# Fitting a helical minibinder to ApaG

This site on ApaG, a protein from environmental samples, poses a problem of mixed chemistry. Aromatic and aliphatic side chains lie on its strands and a neighboring helix, among charged groups and polar loops. A binder has to cover oily surface without stripping water from polar atoms that it cannot pair.

The target sequence, which may be one domain of the protein: MESVLQKKLATFSSSTNGIDVSVVPEYLIEHSDPQTHQFVWAYHVAIKNSSNYTIQILSRHWKIADSNGLRQEIVGEGLVGRKPTLRPGETFDYSSGTPLKTPSGFMSGQFHAIAEACGRFTIEVPAFALDSPLTSEKIH

The starting design, a 90-residue minibinder: MSEFEKQIEYALELRKKAVEKLDLTEEQKLEMNKVYRRLKLIRDFYRKQSPNGISEEDLKALKSVFENVFNALERTIHEAELRELKKKLQ

All structures and binding effects here come from computation, not experiment. Each round makes substitutions in the baseline, the best binder so far, and is compared with it.

## Round 1: F45M

Problem: What happens when F45M replaces a ring on binder helix 2 with a flexible chain?

Solution: Predicted affinity falls sharply, so the baseline stays. F45 rests against target F106, while the variant cannot be placed with confidence. Methionine is also hydrophobic, which suggests that the ring's shape matters.

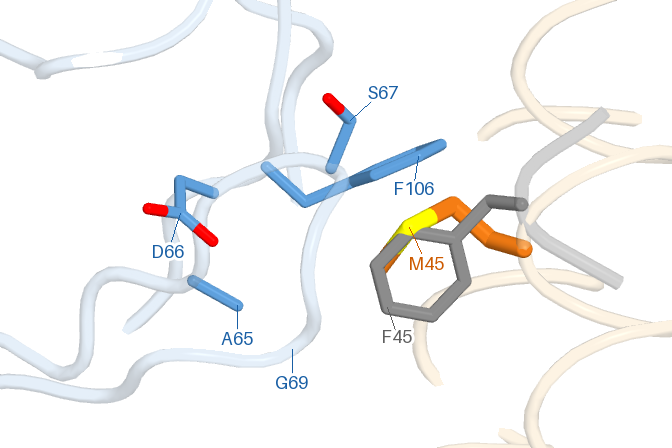
F45M near target S67, G69 and F106, with the old side chain gray, the new one orange and target residues blue. These views use one predicted model apiece and draw its polar contacts as dashes; the text follows the consensus of the predictions, so the two can differ.

## Round 2: R75L

Problem: How does R75L, which removes a charge from binder helix 3, fare?

Solution: Predicted binding is about the same, and leucine is not adopted. R75 touches target L9, whereas L75 only grazes target L5 and K8. Other contacts may compensate: binder E31 and A72 meet target L9, and binder N68 hydrogen-bonds to the backbone of target T11.

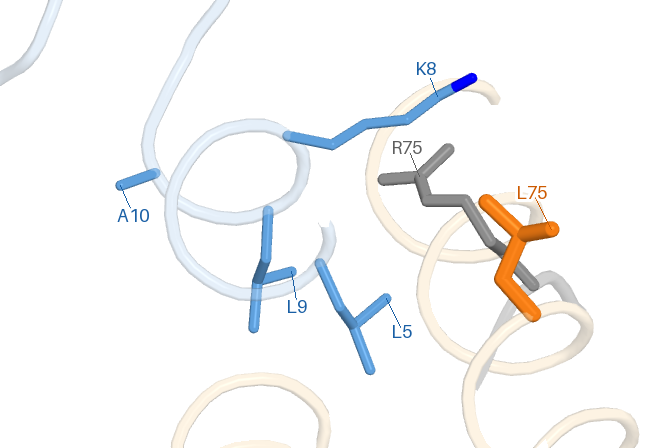
R75L beside target L5, K8 and L9.

## Round 3: F45R

Problem: What does a positive charge do in F45R?

Solution: It is expected to hurt badly and is dropped. No reliable complex emerges. Arginine probably substitutes poorly for the ring against target F106, and its charge is costly to bury.

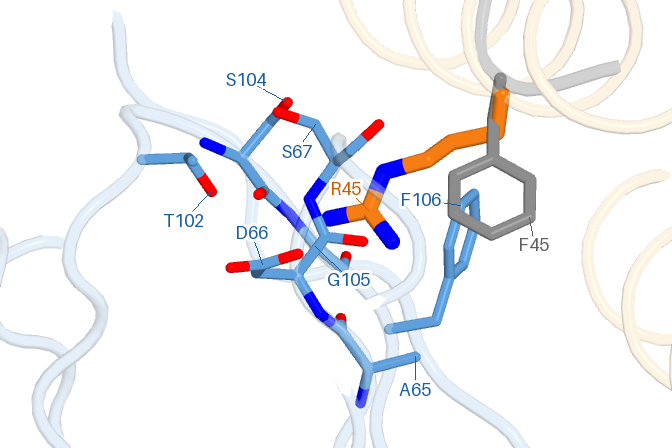
F45R laid onto the baseline pose, near target S104, G105 and F106.

## Round 4: R38M

Problem: R38M keeps a long side chain on helix 2 but makes it neutral. What follows?

Solution: The variant is less likely to bind, by the model, and is set aside. R38 lies against target F12 and A129 and forms a salt bridge with target D131. Methionine cannot supply that bridge, a plausible cause, although the variant's position is uncertain.

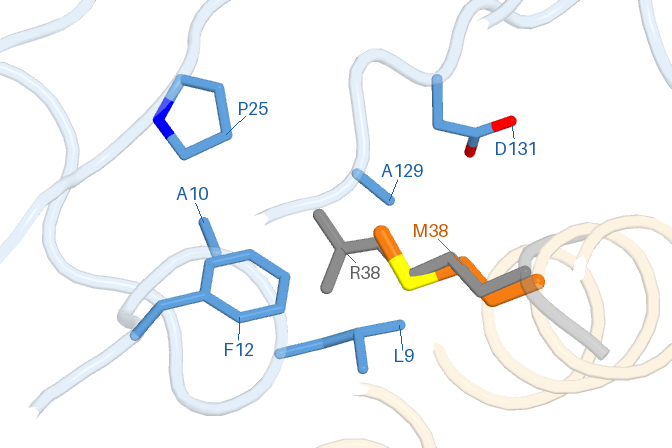
R38M with target F12, A129 and D131.

## Round 5: E57K, D58Q, R75Y

Problem: How do E57K, D58Q and R75Y act together on helix 3?

Solution: They are predicted to impair binding severely, and none is kept. In the baseline, E57 and D58 form salt bridges with target K63 and R71, respectively, and R75 touches target L9. Reversing one charge and erasing another may explain why no convincing pose appears, but the three effects cannot be separated.

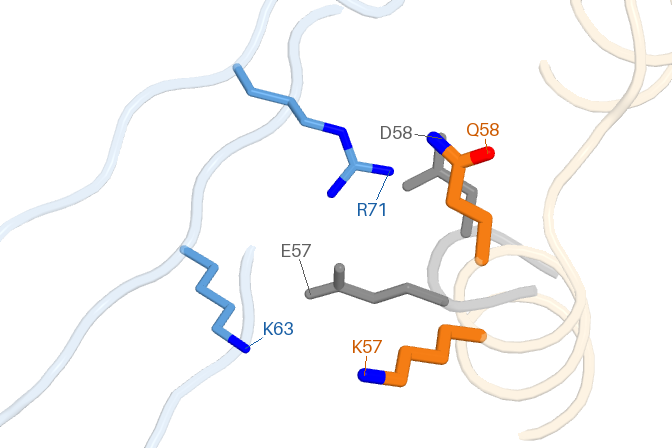
E57K and D58Q laid onto the baseline pose, beside target K63 and R71.

## Round 6: R37A

Problem: What comes of R37A, which shortens a helix 2 side chain to a methyl group?

Solution: Predicted affinity drops steeply, so arginine stays. R37 forms salt bridges with target D131 and E137 and lies along target S132 and P133. Alanine has neither the charge nor the reach for this acidic loop, which may be why the model cannot settle on a complex.

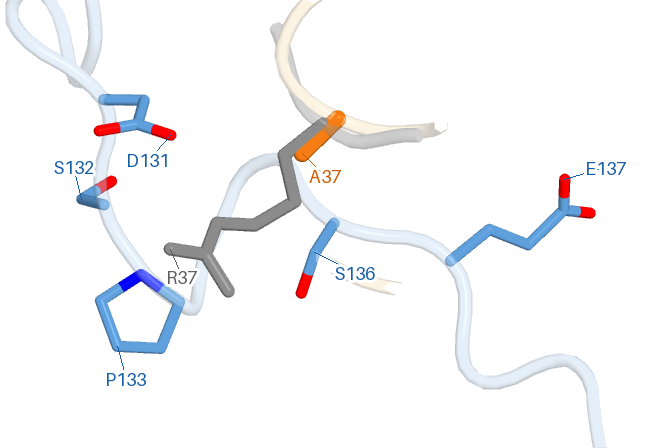
R37A near target D131, S132, P133 and E137.

## Round 7: K29R, L62Q, E79D

Problem: What is the effect of K29R on helix 2 with L62Q and E79D on helix 3?

Solution: This is expected to be a much weaker binder and is discarded. Beforehand, K29 touches target I139, L62 touches target F106, and E79 has no steady partner. The variant's contacts are unresolved. Polar glutamine beside an aromatic ring is a reasonable suspect, but it is not tested alone.

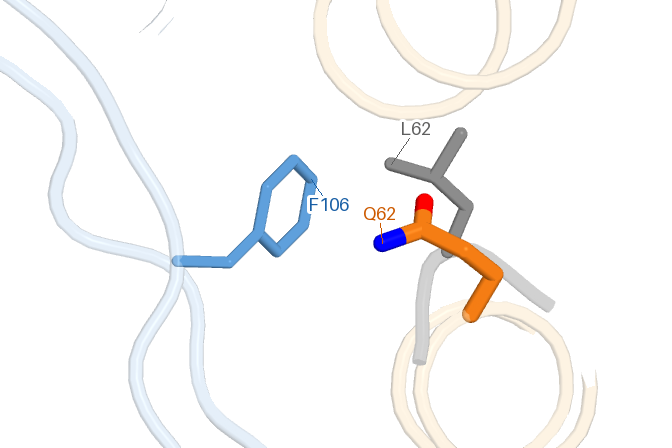
L62Q beside target F106.

## Round 8: R75I

Problem: How does a branched hydrocarbon behave in R75I?

Solution: Predicted affinity is essentially unchanged, and the baseline stands. Isoleucine contacts target L9, as arginine does. Together with R75L, this suggests that the position does not need a charge.

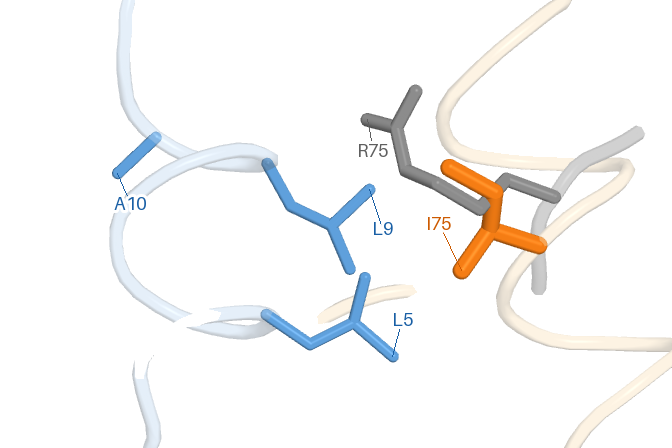
R75I near target L5, L9 and A10.

## Round 9: R37F

Problem: What happens when R37F puts an aromatic ring on helix 2?

Solution: By the model, binding becomes far less likely, so the substitution is dropped. No dependable pose replaces the one in which R37 pairs with target D131 and E137. Small and large nonpolar residues both fare poorly here, pointing to a need for arginine's charge or hydrogen bonding.

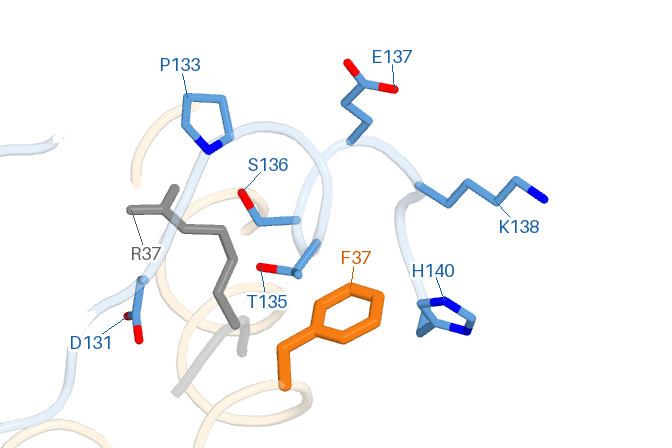
R37F alongside target D131, P133, S136 and E137.

## Round 10: L41H

Problem: How does L41H, a polar ring in place of leucine on helix 2, fare?

Solution: It is predicted to impair binding greatly, and leucine remains. L41 nestles against target S104, F106 and D131, whereas the variant has no clear placement. Histidine may fit this space poorly or bury its nitrogens without partners.

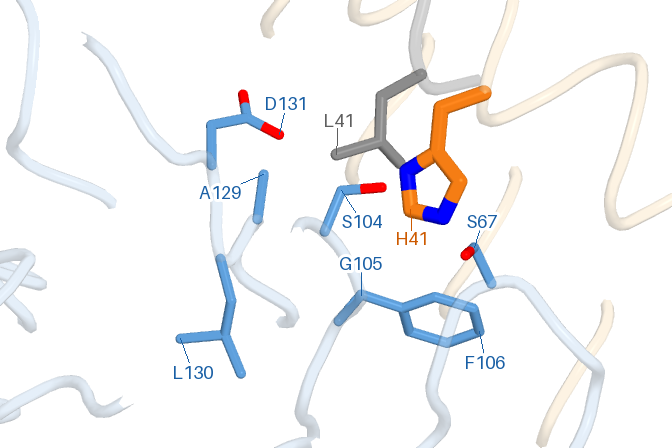
L41H among target S104, G105, F106 and D131.

## Round 11: A61R, V65A, A72D

Problem: What do A61R, V65A and A72D do together on helix 3?

Solution: They are expected to hurt considerably and are not kept. V65 sits against target F106, A127 and F128, A61 just brushes target A127, and A72 has no consistent contact. The variant's pose is uncertain, and either lost hydrophobic bulk or the new charges could be responsible.

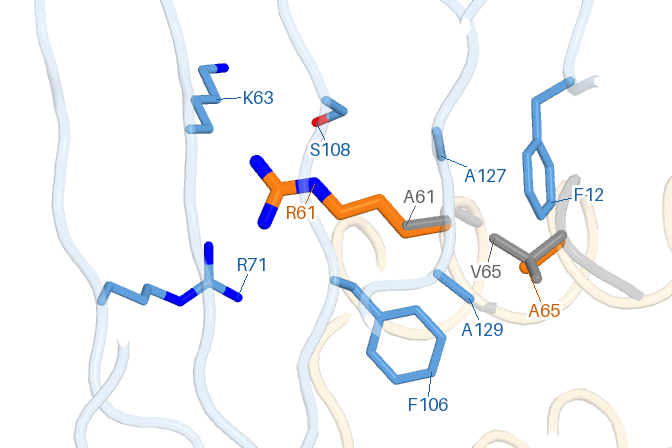
V65A and A61R laid onto the baseline pose, near target F12, F106 and A127.

## Round 12: F45Y

Problem: What difference does the added hydroxyl of F45Y make?

Solution: Predicted affinity rises sharply, and this becomes the baseline. Y45 retains the contact with target F106 and also reaches target S67 and G69. Elsewhere, binder D58 meets target F106 and binder V69 meets target F12. Unlike methionine or arginine, tyrosine preserves the ring, and its polar tip probably suits the neighboring loop, although no specific hydrogen bond is identified.

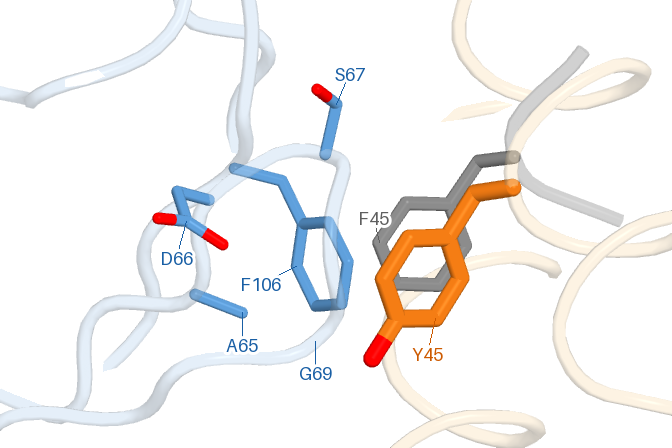
F45Y with target S67, G69 and F106.

## Round 13: R38I, V65A, V69F

Problem: How does R38I on helix 2 combine with V65A and V69F on helix 3?

Solution: The result is expected to be a far weaker binder, so the baseline holds. All three original residues touch target F12, and R38 also pairs with target D131. The model finds no trustworthy arrangement for the variant. Losing the salt bridge would fit the R38M result, though the other substitutions may contribute.

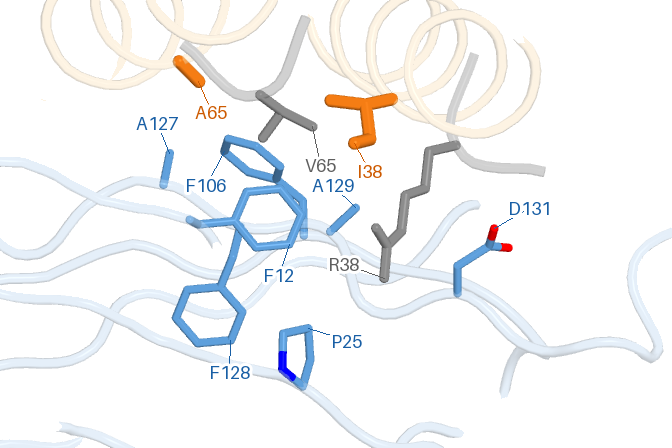
R38I and V65A near target F12, A127, F128 and D131.

## Round 14: A61V, L62I, N68P

Problem: What follows from A61V, L62I and N68P in binder helix 3?

Solution: Predicted binding stays about level, and the set is not carried forward. Binder positions 61 and 62 still touch target F106. P68 keeps target F12 but gives up target T11 and a hydrogen bond to the backbone of target S13. Binder L41, I42 and V65 gain contact with target F106, while binder D58 loses it and some other packing lapses. These shifts may cancel, despite proline's tendency to disturb helices.

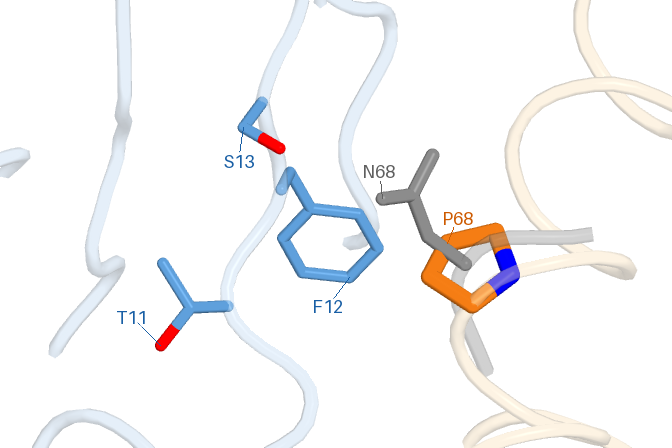
Binder N68P beside target T11, F12 and S13.

## Round 15: V65I

Problem: What does one extra carbon do in V65I?

Solution: It is expected to help, and it joins the baseline. V65 touches target F12, A127 and F128; I65 keeps these and adds target F106 and A129. Fuller packing of this hydrophobic patch seems to outweigh two losses: binder N68's hydrogen bond to target S13, and binder V69's contact with target F12.

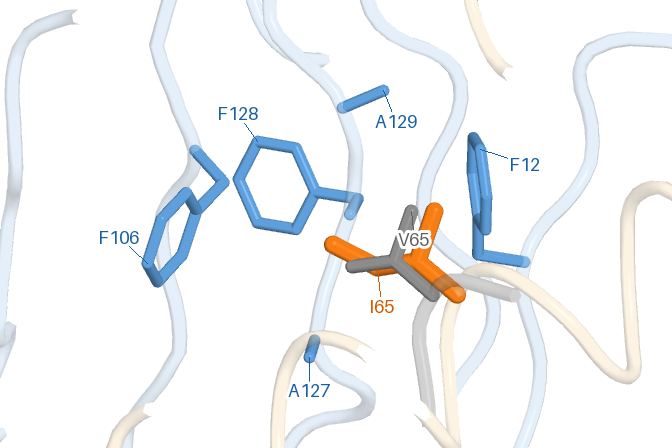
V65I among target F12, F106, A127, F128 and A129.

## Round 16: K48L, Q49K, N68H

Problem: How does the binder respond to K48L and Q49K on helix 2 with N68H on helix 3?

Solution: The trio is predicted to improve binding and is kept. L48 lies against target N68, where K48 made a hydrogen bond. K49 hydrogen-bonds to the backbone of target G69, which Q49 only skimmed. Binder H68 keeps the contact with target F12 and adds packing and a backbone hydrogen bond with target L9.

Binder R38 also bonds to that backbone, and binder N33 to target S136, while Y45 loses target S67. The new hydrogen bonds may explain the gain, but no single substitution can take the credit.

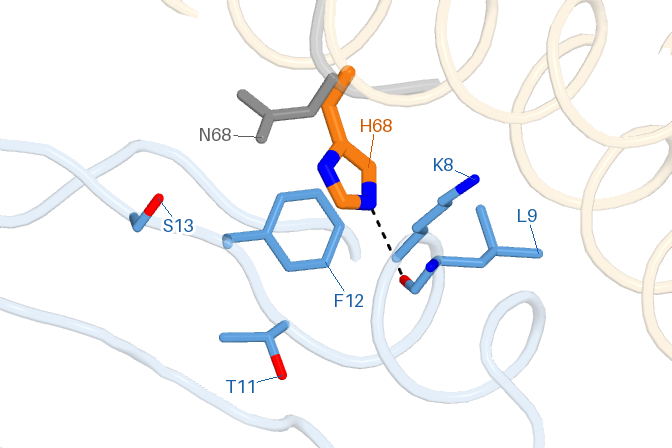
Binder N68H near target L9, T11 and F12.

## What ApaG wants from a binder

The best design overall carries F45Y, K48L, Q49K, V65I and N68H. It has a confidently modelled interface and is expected to be a much stronger binder than the start.

Its sequence: MSEFEKQIEYALELRKKAVEKLDLTEEQKLEMNKVYRRLKLIRDYYRLKSPNGISEEDLKALKSIFEHVFNALERTIHEAELRELKKKLQ

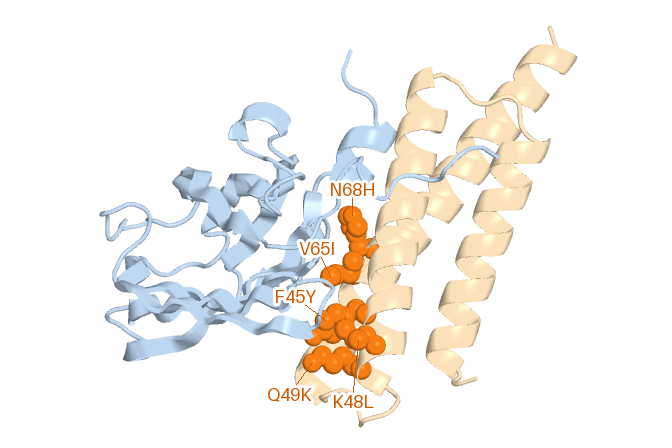
The final complex, with the target pale blue, the binder pale orange and side chains that differ from the start as orange spheres.

The predictions favor close hydrophobic cover around target F106 and A127 to A129. On the binder, that means an aromatic ring at 45, preferably tyrosine, isoleucine over valine at 65, and leucine over histidine at nearby 41. Nonpolar residues at 61 and 62 also seem suitable, though that evidence comes from combined substitutions.

Beside this patch, they favor arginines at binder positions 37 and 38, both paired with target D131. Acids at 57 and 58, facing target K63 and R71, are supported only by a grouped change, as are binder L48, K49 and H68. Binder position 75 accepts arginine, leucine or isoleucine about equally.

By the model, the things to avoid are removing the ring at 45, replacing either of the paired arginines with a nonpolar residue, and putting polar or charged side chains in place of the hydrophobic ones facing target F106.